# Mutating a minibinder against a ChsH2 OB-fold protein

The target was a bacterial ChsH2 C-terminal OB-fold domain-containing protein.

Target sequence: MSEKDPQTTPQPPSRVVSVEDQPFWDALDAGTFMLARCTCGASYARSQACLRCGANAQALTWGPASGRGTVRTFIVFDKPYHPYFKERLPYVVAVVALEEGPEITTNVIDTDVANVKIGMPVRIIIRKRGEHAIHQASARV

Starting binder: MFNDDDDDYFIIRLNIGDKIYEIKLYPKSKLSLEKFMEIAEHFASLAQKENLTEEEIYEEVSKLAKIYDLDWEIIQ

All structures and binding effects described here were predicted by computation, not measured.

## Aspartate 8 to arginine, methionine 37 to asparagine

This variant was expected to bind far more weakly than the starting binder, which remained the reference. Met37, in the binder's first helix, had rested against target Ile75, Val93, Ala94 and Val95, while loop residue Asp8 only grazed the target. The variant could not be placed reliably. Polar asparagine may have suited that hydrophobic patch poorly, but the charge reversal could also have contributed.

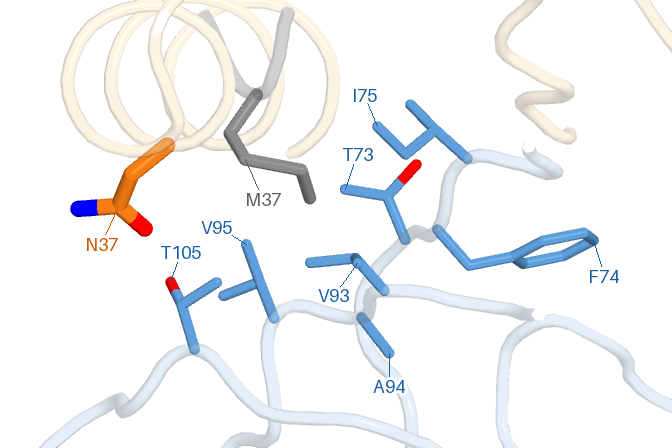
Methionine 37 to asparagine near target Ile75, Val93 and Val95, with the old side chain gray, the new one orange and target residues blue. Throughout, dashed lines are the polar contacts of just the one model drawn; a bond that most other predictions lack is treated as absent in the text.

## Tyrosine 9 to histidine, arginine 13 to tyrosine

The variant was dropped, with worse predicted binding. Binder loop residue Tyr9 had hydrogen-bonded to target Asp78 and packed against it and Lys79, whereas His9 only brushed Asp78. On the binder's first strand, Tyr13 gave up arginine's hydrogen bond to target Val113 but made backbone hydrogen bonds with Thr73 and Phe74. The lost contacts may have outweighed the new ones.

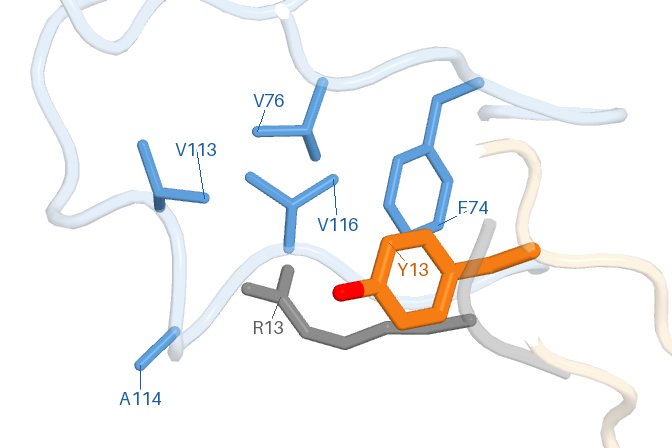
Arginine 13 to tyrosine near target Phe74, Val76 and Val113.

## Arginine 13 to tyrosine, leucine 14 to valine, methionine 37 to alanine

These mutations made predicted binding much stronger, and the variant became the reference. Binder Tyr13 lay against target Phe74 and paired with its backbone, as neighboring strands do in a sheet. Binder Val14 packed against target Thr73, where leucine had only skimmed Ile118. Binder Ala37 met target Thr105 instead of methionine's hydrophobic patch. A better fit along the strand was plausible, but no single mutation could be credited.

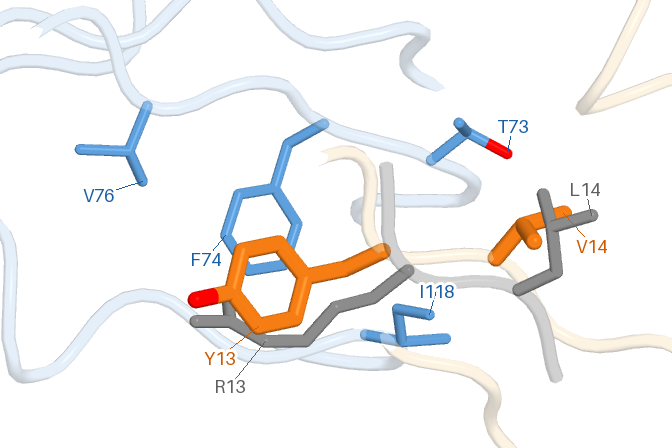
Arginine 13 to tyrosine and leucine 14 to valine near target Thr73 and Phe74, with the old binder overlaid on the new pose.

## Glutamine 48 to lysine

The prediction for this first-helix mutation was an improvement on the reference, and it was carried forward. Glutamine had hardly reached target Arg72. Lysine packed against it and formed a salt bridge with target Glu103, while binder Ala44 also gained contact with that arginine. These gains apparently outweighed the cost of bringing two positive charges together.

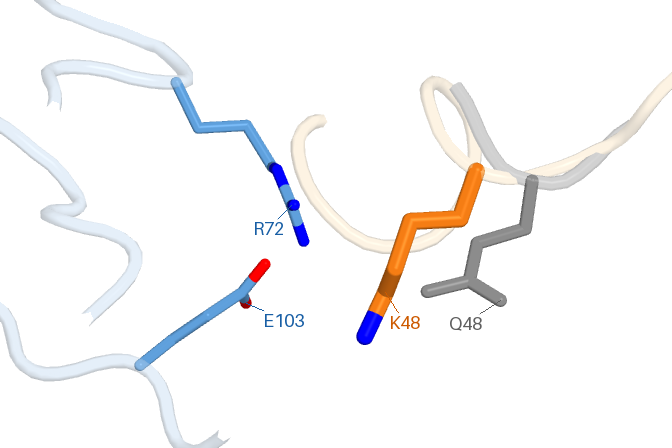
Glutamine 48 to lysine beside target Arg72 and Glu103.

## Leucine 33 to proline, asparagine 51 to lysine

With both mutations in place, the binder was predicted to underperform the reference. Its Leu33 had nestled among target Tyr81, His82, Phe85 and Tyr91, while proline reached only Pro13 and His82. Binder loop position 51 had no lasting contact either way. Losing the aromatic cluster was the likelier cause, and proline can also distort a helix.

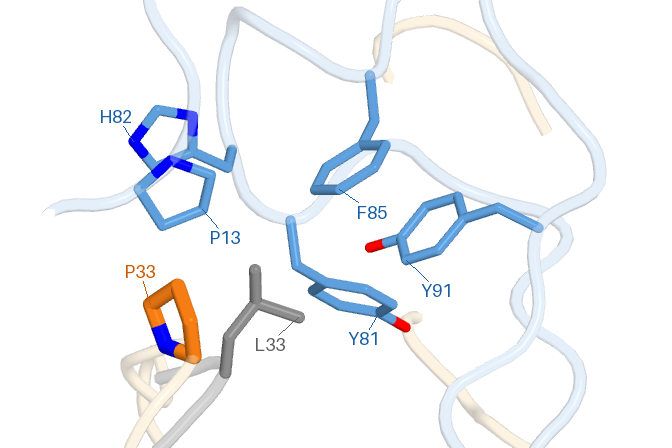
Leucine 33 to proline among target Pro13, Tyr81, His82, Phe85 and Tyr91.

## Methionine 1 to glycine

This mutation seemed to hurt modelled binding and was not kept. Neither residue, at the binder's N-terminus, engaged the target consistently, so the contacts offered no explanation.

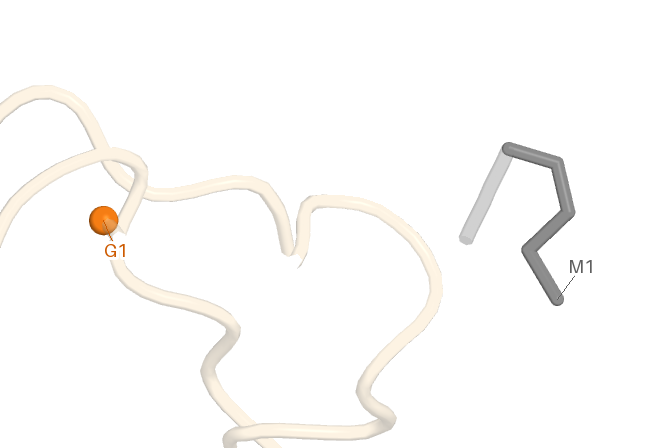
Methionine 1 to glycine, with the old binder overlaid on the new pose and no target residue near enough to draw.

## Aspartate 8 to proline

The proline variant was expected to bind much more weakly than the reference. Binder Asp8 had no stable partner at this stage. Proline grazed target Lys79, and binder Asn15 gained contact with target Ile118. Neither explained such a loss, though proline may have restricted the loop's shape.

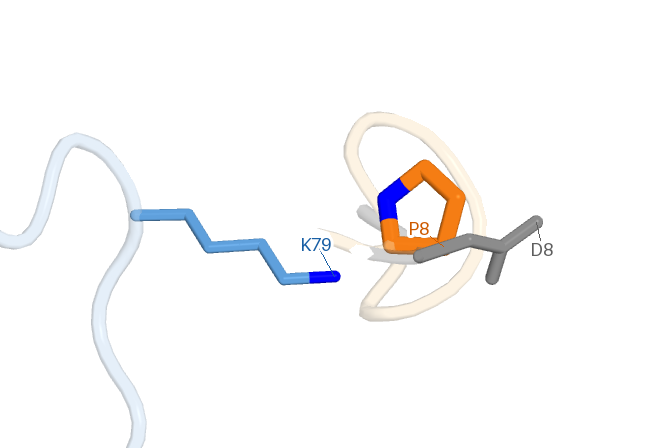
Aspartate 8 to proline near target Lys79.

## Alanine 44 to leucine

This variant was discarded because its computed binding was far worse. In the binder's first helix, Ala44 had fitted against target Arg72 and Val95. Leucine instead touched target Phe74, Ile75 and Val93 through Val95, and the whole binder shifted. Its Tyr13 lost both packing and backbone pairing with target Phe74, while its Ile11 paired with target Asp78. The larger side chain probably could not fit the original arrangement.

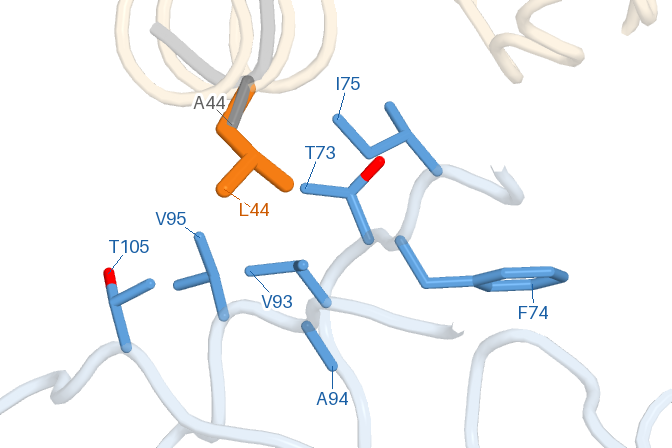
Alanine 44 to leucine near target Phe74, Ile75 and Val95, with the old binder overlaid on the new pose.

## Tyrosine 13 to phenylalanine, phenylalanine 36 to valine

Together these made predicted binding much weaker. Binder Phe13 preserved the interactions with target Phe74 and added Val76 and Ile118. In the binder's first helix, Phe36 had contacted target Phe77 and Tyr81, but valine reached only Phe77. Removing a ring from that aromatic patch seemed the likelier problem, although the variant did not separate the two mutations.

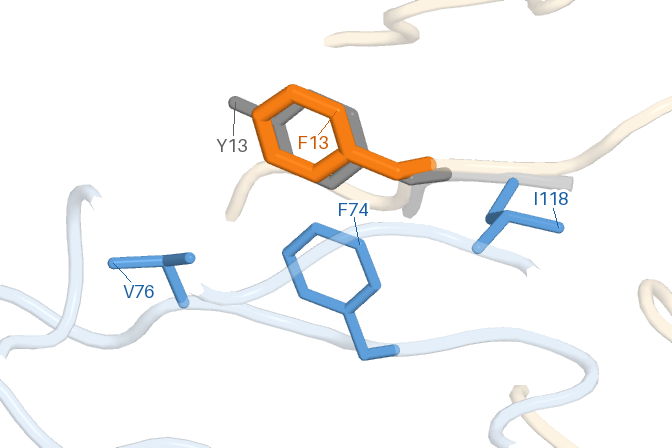
Tyrosine 13 to phenylalanine beside target Phe74, Val76 and Ile118.

## Phenylalanine 36 to methionine

The computed verdict on this mutation was a large weakening relative to the reference. Methionine still touched target Phe77 and Tyr81, so a loss of partners was not the explanation. A flat, rigid ring presumably fitted those aromatics better than a flexible chain did.

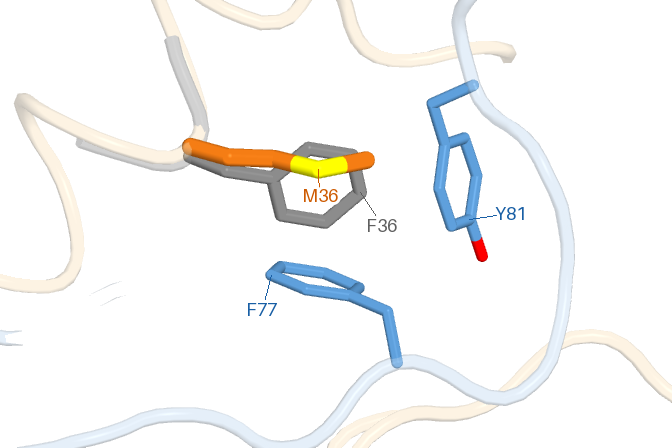
Phenylalanine 36 to methionine against target Phe77 and Tyr81.

## Tyrosine 13 to glycine

With glycine here, the binder fell far short of the reference in predicted binding. Tyrosine had held target Phe74 through both packing and a backbone hydrogen bond, and without it no reliable bound arrangement emerged. Glycine removed the side chain and probably also loosened the strand needed for pairing.

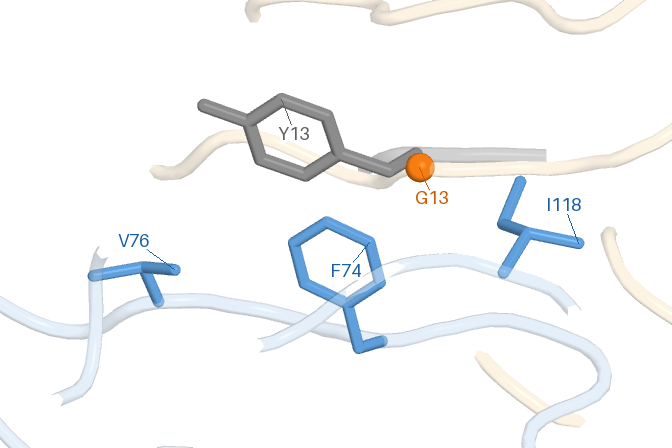
Tyrosine 13 to glycine near target Phe74, Val76 and Ile118.

## Isoleucine 11 to alanine

This first-strand mutation appeared to hurt modelled binding badly. Both residues made only glancing contact with target Phe74, Ile75 and Val76, although binder Ala44 lost its packing against target Arg72. The local contacts explained little. Isoleucine favors strands more than alanine does and may have been supporting the binder's own structure.

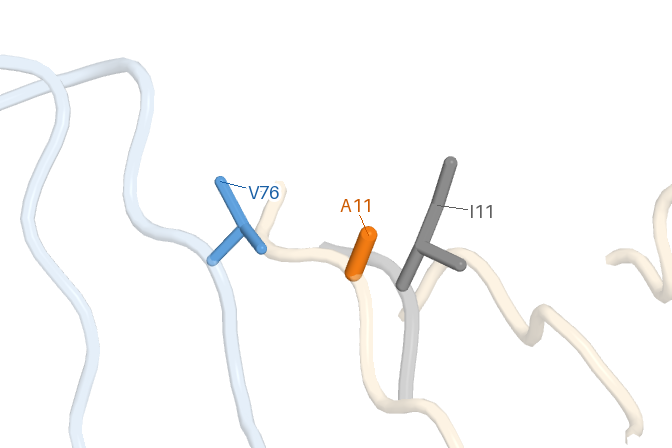
Isoleucine 11 to alanine near target Val76.

## Isoleucine 12 to valine, tyrosine 13 to aspartate, phenylalanine 43 to methionine

Far weaker binding than the reference's was expected of this variant. Binder Ile12 and Tyr13 had covered target Thr73 through Ile75, while binder Phe43 only brushed that stretch. Afterward the binder had no dependable position on the target. Trimming one strand residue and giving its neighbor a charge may have undone the pairing, but the individual effects stayed unresolved.

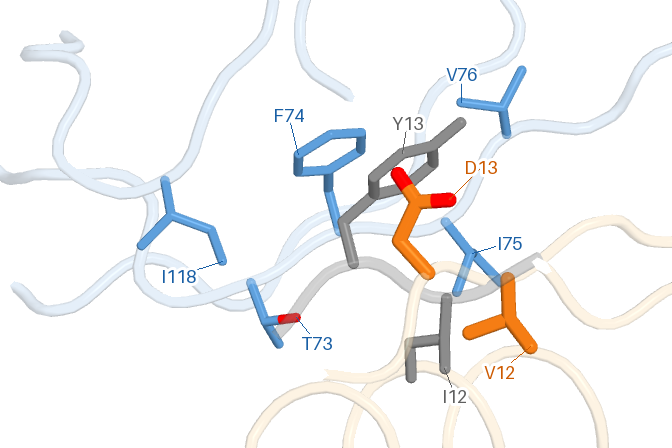
Tyrosine 13 to aspartate and isoleucine 12 to valine along target Thr73, Phe74 and Ile75.

## Aspartate 6 to leucine, glutamate 41 to leucine

The variant was rejected, with much worse predicted binding. Binder loop position 6 had no persistent contact before or after. On the binder's first helix, Glu41 had hydrogen-bonded to target Thr105. Leucine kept the packing there and added target Val95, but its side chain could not supply that bond. This was a plausible cause, though the loop mutation could not be excluded.

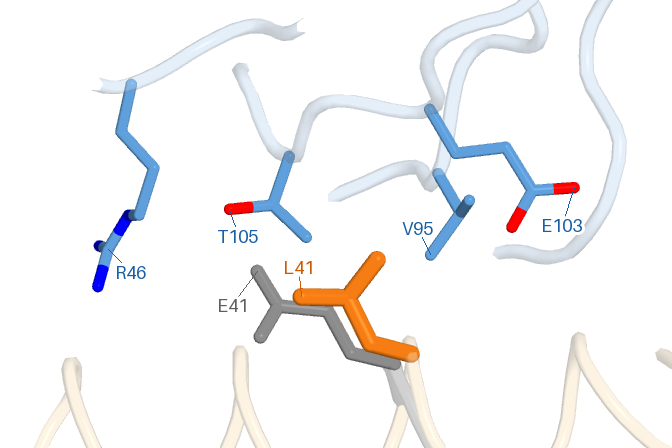
Glutamate 41 to leucine near target Val95, Glu103 and Thr105.

## Asparagine 15 to glutamine, isoleucine 20 to glutamate

These mutations made computed binding stronger, and both entered the reference. Binder Gln15, like asparagine before it, only skimmed target Arg72 and Ile118. On the binder's second strand, Glu20 made less contact with target Ile118 than isoleucine had. The contacts therefore did not account for the gain, and neither mutation was tested alone.

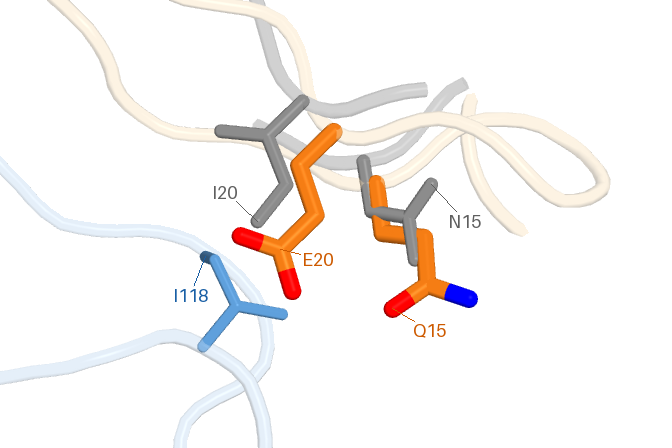
Asparagine 15 to glutamine and isoleucine 20 to glutamate near target Ile118.

## Glutamate 41 to aspartate

The prediction for this mutation was weakened binding relative to the updated reference. Aspartate retained the charge and the hydrogen bond to target Thr105 but no longer packed against it. Glutamate's extra methylene probably let it do both jobs, consistent with the earlier leucine variant, which had offered packing alone.

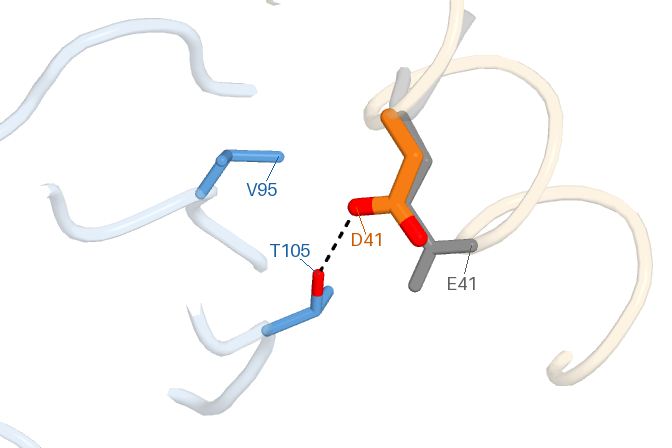
Glutamate 41 to aspartate beside target Val95 and Thr105.

## Aspartate 8 to proline, tyrosine 9 to histidine, serine 62 to alanine

Carrying these mutations, the binder was predicted to trail the reference. Its Asp8 had by now formed a salt bridge with target Lys79, which proline removed. Binder positions 9, in the loop, and 62, in the second helix, had no regular partners in either design. The lost bridge may have mattered, but proline had also hurt the prediction when no bridge was present, suggesting an effect on loop shape.

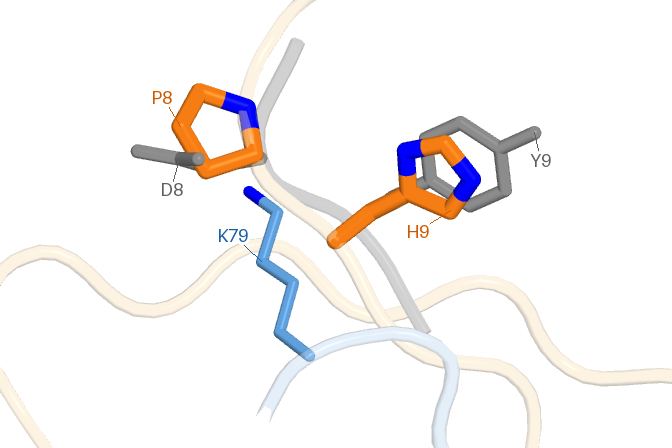
Aspartate 8 to proline and tyrosine 9 to histidine near target Lys79.

## The resulting design and what the target favored

The best design was the variant that added asparagine 15 to glutamine and isoleucine 20 to glutamate to the retained Tyr13, Val14, Ala37 and Lys48. It was predicted to bind far better than the starting binder, with a confidently modelled interface.

Final binder: MFNDDDDDYFIIYVQIGDKEYEIKLYPKSKLSLEKFAEIAEHFASLAKKENLTEEEIYEEVSKLAKIYDLDWEIIQ

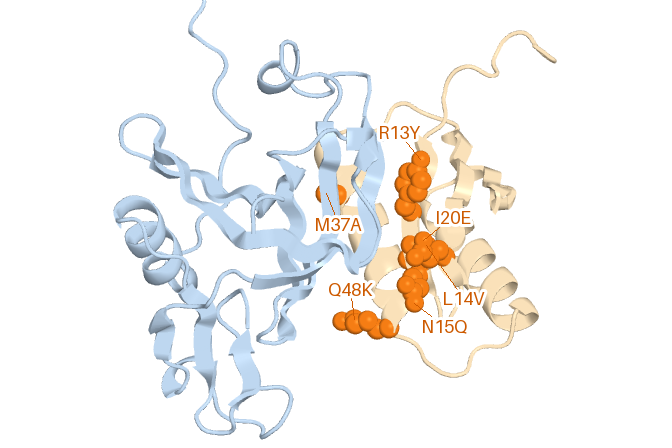
The final complex, with the target pale blue, the binder pale orange and side chains that differ from the start as orange spheres.

The predictions favored a binder that presented a strand and a helix together. On the strand, hydrophobic Phe10 and Ile12 covered target Ile75, while aromatic Tyr13 packed against target Phe74 and Ile118 and paired with the Phe74 backbone. On the helix, leucine at 33 and a phenylalanine ring at 36 suited the target's aromatic patch around Phe77 and Tyr81.

Further along the helix, the predictions favored glutamate at 41 to both bond with and pack against target Thr105, a small alanine at 44, and lysine at 48 alongside target Arg72. That lysine's bridge to target Glu103 was absent from the final model. In the binder's loop, acidic Asp8 complemented target Lys79.

The changes to avoid, as modelled, were bulk at binder position 44, loss of the ring at 13 or 36, a shorter side chain at 11 or 41, and proline at 8 or probably 33. Extra hydrophobic contact alone did not ensure better predicted binding.